# Reshaping a minibinder for a restriction-modification specificity protein

Our starting design is a 66-residue minibinder, an opening loop followed by two helices. It lies along a long helix of its target, a type I restriction modification DNA specificity domain-containing protein from Eubacteriales.

Target: MKLKEICILKSGFQGKTSEGNNFLQIRLKDVNKDGIIDYSKLESFNSEKLSEKYLLSKDDIILKAKSGDNTAAIIYKELKNTVATSHFIILTVKDKNILDPGYLAMYLNSEYAQQYLKKRAEGSVIPIIKIKALEEFNIKIIDLEKQKELSNIYKLMKKEKILLENLVKTRENQFKVYLRNILD

Starting design: DDYEDLENDVDEDDDFETHIRKNLRYLKLLEDAYKGSPKMNKFYRKLREKYEKEDKEQLKTYRKNQ

This is the structural model for those sequences.
Amino acid sequence: MKLKEICILKSGFQGKTSEGNNFLQIRLKDVNKDGIIDYSKLESFNSEKLSEKYLLSKDDIILKAKSGDNTAAIIYKELKNTVATSHFIILTVKDKNILDPGYLAMYLNSEYAQQYLKKRAEGSVIPIIKIKALEEFNIKIIDLEKQKELSNIYKLMKKEKILLENLVKTRENQFKVYLRNILD
Amino acid sequence: DDYEDLENDVDEDDDFETHIRKNLRYLKLLEDAYKGSPKMNKFYRKLREKYEKEDKEQLKTYRKNQ
Repeated sequence: MKLKEICILKSGFQGKTSEGNNFLQIRLKDVNKDGIIDYSKLESFNSEKLSEKYLLSKDDIILKAKSGDNTAAIIYKELKNTVATSHFIILTVKDKNILDPGYLAMYLNSEYAQQYLKKRAEGSVIPIIKIKALEEFNIKIIDLEKQKELSNIYKLMKKEKILLENLVKTRENQFKVYLRNILD
Repeated sequence: DDYEDLENDVDEDDDFETHIRKNLRYLKLLEDAYKGSPKMNKFYRKLREKYEKEDKEQLKTYRKNQ
């Protein structure tokens, strides 16, 4: 099934901005290579006529399109007045009874999807993925319950990774403080 | 989602007891994440219990040297 058939695809927000706190934007640097969004330092701005079509909702997927990598991230929670920059393509699933959003995010980050995107990237300095290239991508639609099962495994693997990374860091920091206390 | 709040949770400048608290919290979250998998749940539970025992001994030494 082509993504065009089951998703609405659009570019991220591009328009005039000024200093202010009415809106937040997700930039390329706010999404790490594992597709995790850091919400703690989003840039704020004002815009006089920002169209509601740019506002992100829960279960939207944002994909890095004007970037050296094409990582996808899913919006797991409700956001207020938040957009992605024009460096992203935004995907919204039309029918969640056919395609699970978590499965789509996982699938877009797969080696298969990433190889497709790399081959269709245009430009020599910073590759650009066009919406039309992403629209033509074929996603395999499997049983919805299996989609959700795979999506949950993927989410658990990402949770385990960040927890183990934090554990290693905190154990090292704890030992430094303990040792300093003993050797003082 | 709690996962996204964890990205920048580690702070090198935290005090000793805060390092212990965060460390044990990460282990508890790992244990809870595997509630549906008895083998992995038991693995992380035993690891957390081992660290709790070690941390209690380290804390005793730390407080004596304060």

The binder's first helix covers the target's Leu163, Leu164 and Leu167, its second runs past Arg171, Gln174 and Tyr178, and its loop reaches toward Asp38 and Ile162. Every structure and outcome here comes from computer prediction, with nothing measured at the bench.

## I20Y, Q58M and T61L

Put simply, these replacements weaken predicted binding. The binder's Tyr20 only grazes the target's Gln174, Met58 gives up glutamine's hydrogen bond to that residue, and Leu61 loses touch with the target's Ile182. Lost polar pairing may matter, but we cannot separate the effects. We keep the starting design.

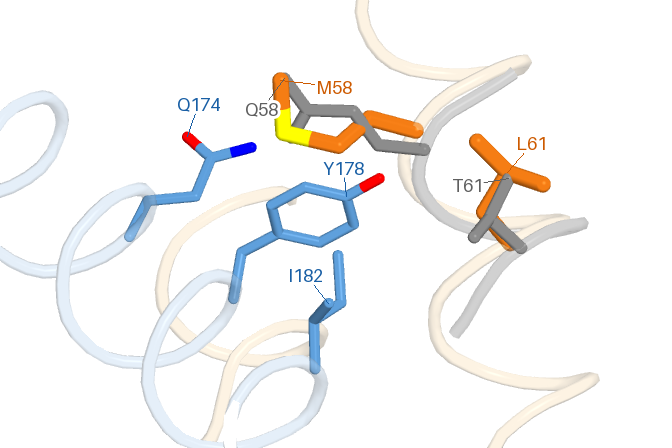
Q58M and T61L by the target's Gln174, Tyr178 and Ile182, with old side chains gray, new ones orange and target residues blue. In every panel, a dashed line is a polar contact in that particular model; the text follows the consensus of the predictions, so the two can differ.

## N8I

Per the model, binding after N8I moves neither up nor down. The binder's Asn8 hydrogen-bonds to the target's Asp38, whereas isoleucine cannot and merely brushes the target's Asn166. That bond seems dispensable, but with no gain, Asn8 stays.

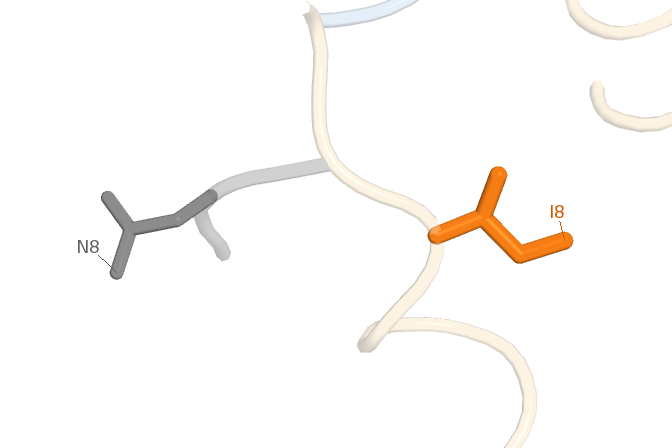
N8I, with the old binder laid onto the new pose and no target residue near enough to draw.

## L6V, E54Y and N65Y

What happens to predicted binding here is that it drops steeply. The binder's Val6 still meets the target's Ile162 and Leu163, but the backbone hydrogen bond to Asn166 disappears. The tyrosines forfeit a salt bridge to the target's Arg171 and a hydrogen bond to its Asn181. Any of these losses could contribute, and we discard the variant.

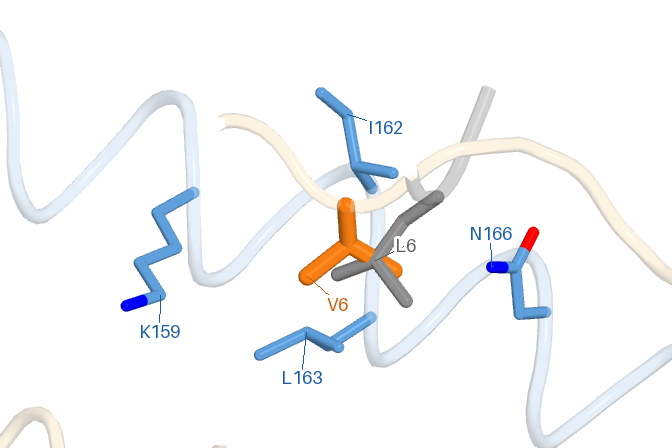
L6V beside the target's Lys159, Ile162, Leu163 and Asn166.

## Y34M

When you put Y34M into the binder, computed affinity holds. Methionine rests against the target's Leu156 and Glu160 as tyrosine does, without the hydrogen bond to Glu160. Covering this patch may matter more than the hydroxyl. Tyr34 remains.

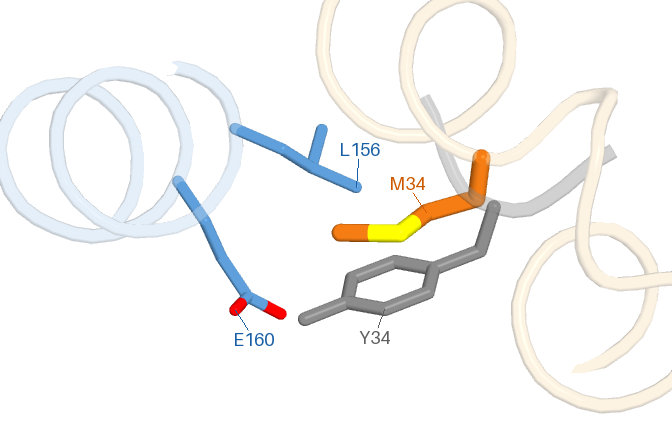
Y34M with the target's Leu156 and Glu160.

## E7L, M40Y and Y51D

Put simply, this variant is predicted to bind far less tightly. Beforehand, the binder's Glu7 hydrogen-bonds to the target's Asn32, Met40 skims Glu160, and Tyr51 leans on Arg171. Afterward, the model cannot place the binder reliably, so contacts offer no explanation. We set it aside.

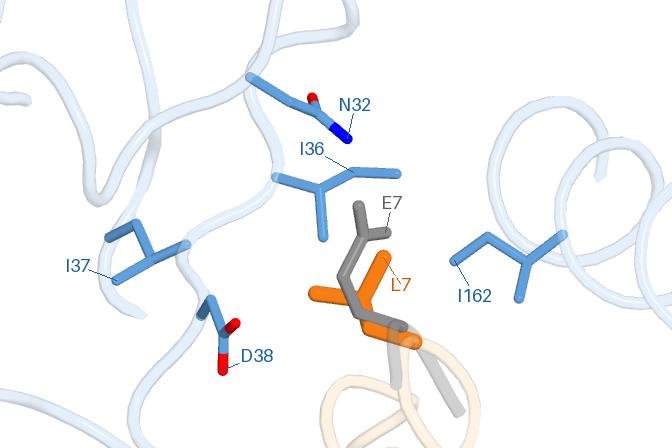
E7L near the target's Asn32, Ile36, Ile37, Asp38 and Ile162.

## L29A

Per the model, L29A leaves binding about level. Alanine still reaches the target's Leu163, suggesting that leucine's extra bulk adds little. The starting design is still the best design so far.

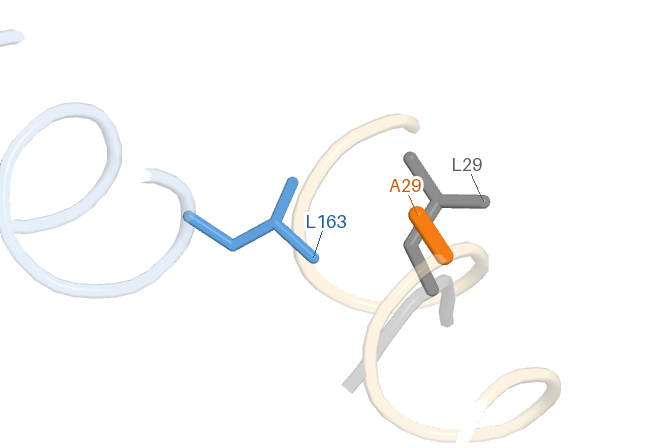
L29A next to the target's Leu163.

## E4W

What happens to modelled binding with E4W is that it stays put. Glutamate lies against the target's Tyr39, while tryptophan settles on Ile36 and Tyr76. The binder's Leu6 and Glu7 both lose the target's Ile162, perhaps cancelling any benefit. We keep Glu4.

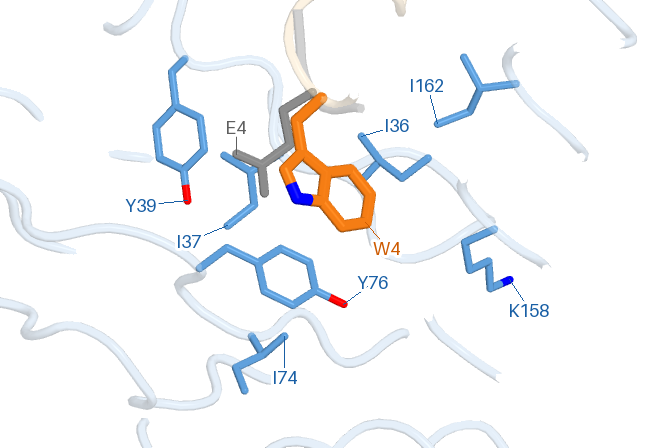
E4W among the target's Ile36, Ile37, Tyr39, Tyr76 and Ile162.

## N23G

When you put N23G into the first helix, predicted affinity rises. Asparagine touches the target's Thr170 and Arg171 and hydrogen-bonds to Gln174, whereas glycine only skims Leu167 and Thr170.

Why would less contact help, especially when glycine usually destabilizes helices? Removing the side chain may let the binder settle differently: its Tyr3 now reaches the target's Ile162, and its Asp5 pairs with Lys77, although its Glu54 loses the bridge to Arg171. This becomes the best design so far.

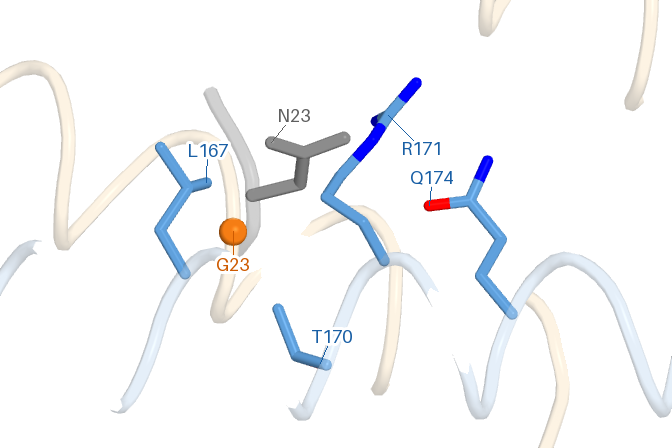
N23G facing the target's Leu167, Thr170, Arg171 and Gln174.

## D2E

Put simply, D2E leaves predicted binding much as before. Neither acid makes lasting contact with the target, which may explain the indifference, despite some shifts in nearby loop contacts. Asp2 stays.

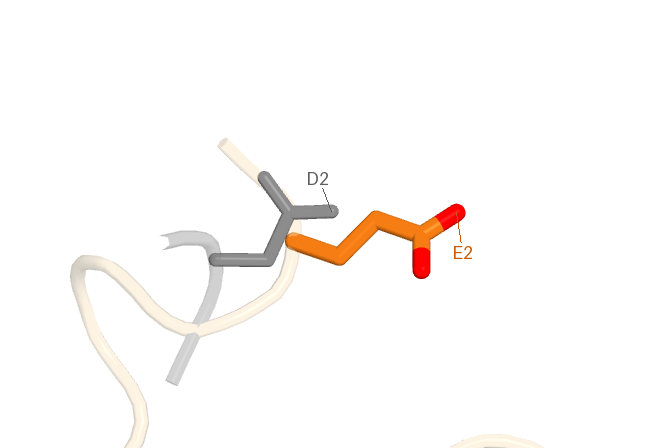
D2E, with no target residue close enough to show.

## E54G, D55K and Q58W

Per the model, binding with these replacements moves downward. The binder's Asp55 bridges to the target's Arg171 and hydrogen-bonds to Gln174; Lys55 does neither and carries the same charge as arginine. Trp58 lies against Arg171 but surrenders glutamine's bond to Gln174, and Gly54 loses a marginal contact. Disrupting this polar cluster plausibly hurts, though no single culprit is established. We keep none of them.

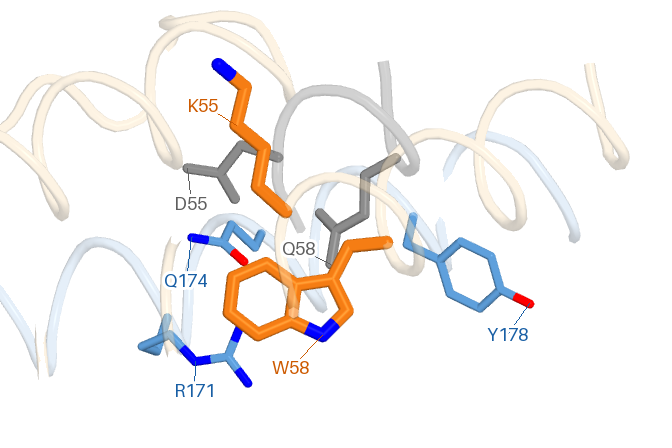
Q58W and D55K around the target's Arg171, Gln174 and Tyr178.

## Y3F

What happens to computed binding with Y3F is that it goes up. The binder's Tyr3 touches the target's Ile36, Lys159 and Ile162. Phenylalanine keeps the latter pair and adds Tyr76, Lys155 and Lys158. Without a hydroxyl to satisfy, the ring probably nestles more easily among hydrophobic groups and the lysines' carbon chains. We carry Phe3 forward alongside Gly23.

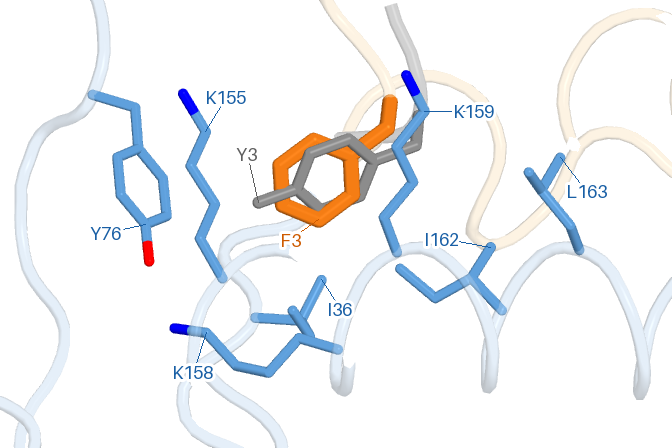
Y3F amid the target's Ile36, Tyr76, Lys155, Lys158, Lys159 and Ile162.

## D55F

When you put D55F into the binder, predicted affinity falls. Phenylalanine touches the target's Gln174 but can neither hydrogen-bond to it nor pair with Arg171. The binder's Glu54 regains its bridge to that arginine, apparently without making up the loss. This lone replacement argues that aspartate's chemistry matters, so Asp55 stays.

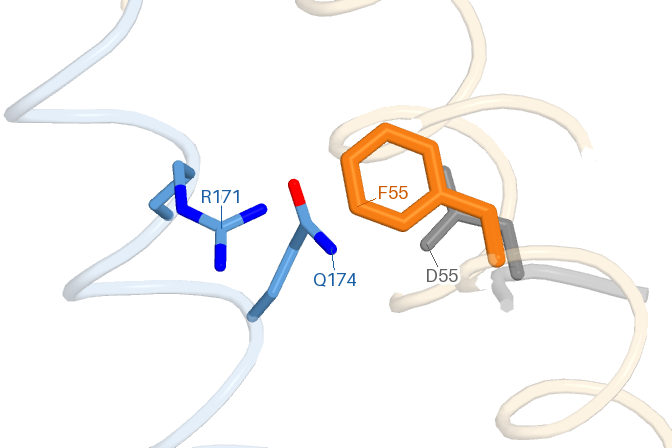
D55F beside the target's Arg171 and Gln174.

## F16R, L30Y and D55M

Put simply, this combination is expected to bind far more weakly. In the best design so far, Phe16 covers the target's Val177 and Tyr178, Leu30 fits against Leu163 and Leu164, and Asp55 pairs with Arg171. The variant yields no trustworthy arrangement, so we can only suspect that disturbing both hydrophobic patches and the charge pair is too much. We drop it.

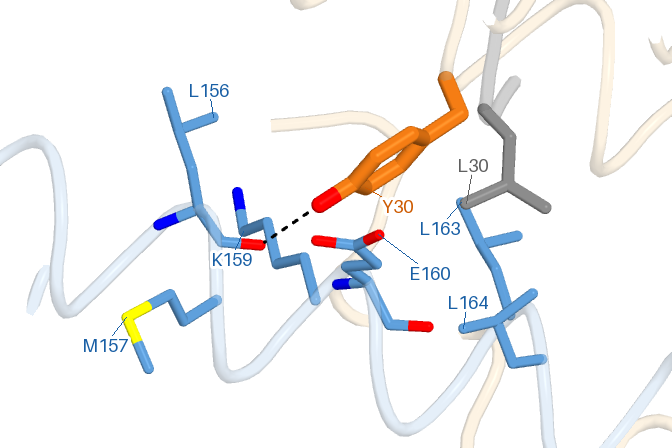
L30Y near the target's Leu156, Glu160, Leu163 and Leu164.

## D1L, E4K and A33L

Per the model, binding declines with these replacements. The binder's Leu1 loses aspartate's salt bridge to the target's Lys159. Lys4 abandons contacts around the target's Ile36 and sits near the like-charged Lys77. Leu33 extends its reach to the target's Leu156 and Glu160, but poorer charge matching may outweigh that. None is retained.

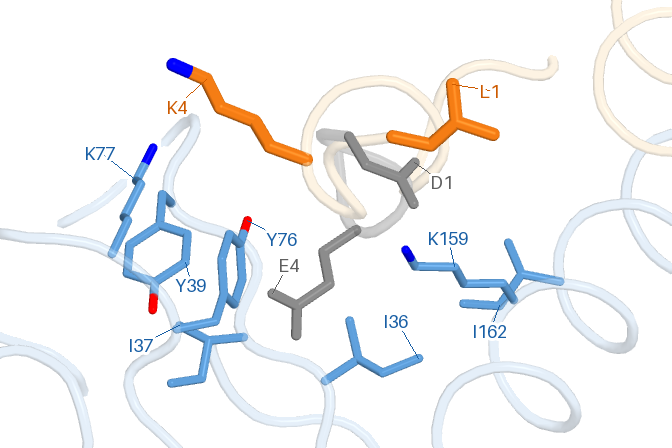
E4K and D1L near the target's Ile36, Tyr76, Lys77 and Lys159.

## E4D, E7L and H19L

What happens to predicted binding here is that it improves. The binder's Asp4 trades glutamate's contacts for a salt bridge to the target's Lys77. Leu7 loses the hydrogen bond to the target's Asn32 but lies against Ile36 and Asp38. Leu19 keeps histidine's contacts with the target's Asn173 and Gln174 and adds Thr170.

Charge matching and nonpolar contact may both help, though the credit belongs to the group. E7L also appeared in a much poorer variant, a reminder to judge a replacement in context. We keep all three.

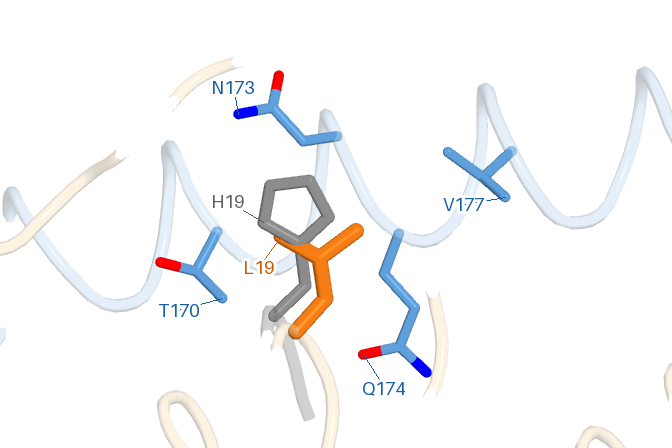
H19L alongside the target's Thr170, Asn173, Gln174 and Val177.

## What this target wants from a binder

The best design overall carries Y3F, E4D, E7L, H19L and N23G. It is confidently placed and predicted to bind far better than the start.

Final design: DDFDDLLNDVDEDDDFETLIRKGLRYLKLLEDAYKGSPKMNKFYRKLREKYEKEDKEQLKTYRKNQ

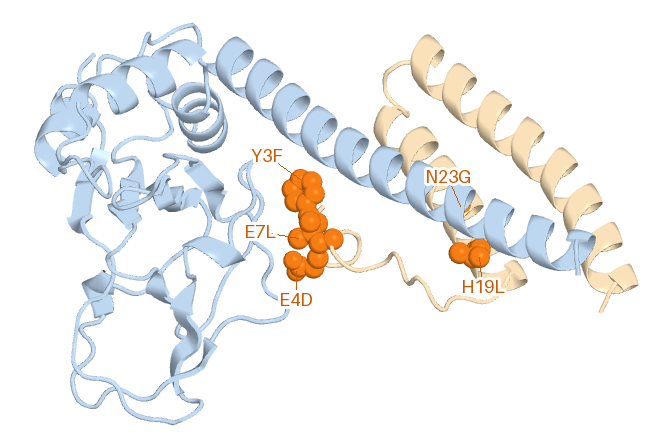
The final complex, target pale blue and binder pale orange, with side chains that differ from the start as orange spheres.

The predictions favor a hydrophobic core contact, with the binder's Leu6, Tyr26, Leu27 and Leu30 along the target's Ile162 to Leu167, and Phe16 by Val177 and Tyr178. Single replacements support phenylalanine over tyrosine at binder position 3, glycine over asparagine at 23, and aspartate over phenylalanine at 55, facing the target's Arg171 and Gln174. Grouped replacements suggest, less firmly, an acid at 4, leucines at 7 and 19, and a hydrogen-bonding glutamine at 58.

Binder positions 2, 8, 29 and 34 tolerate the replacements tried. The predictions lean against placing positive charges near the target's Lys77 or Arg171, and against trading the second helix's polar contacts for bulk.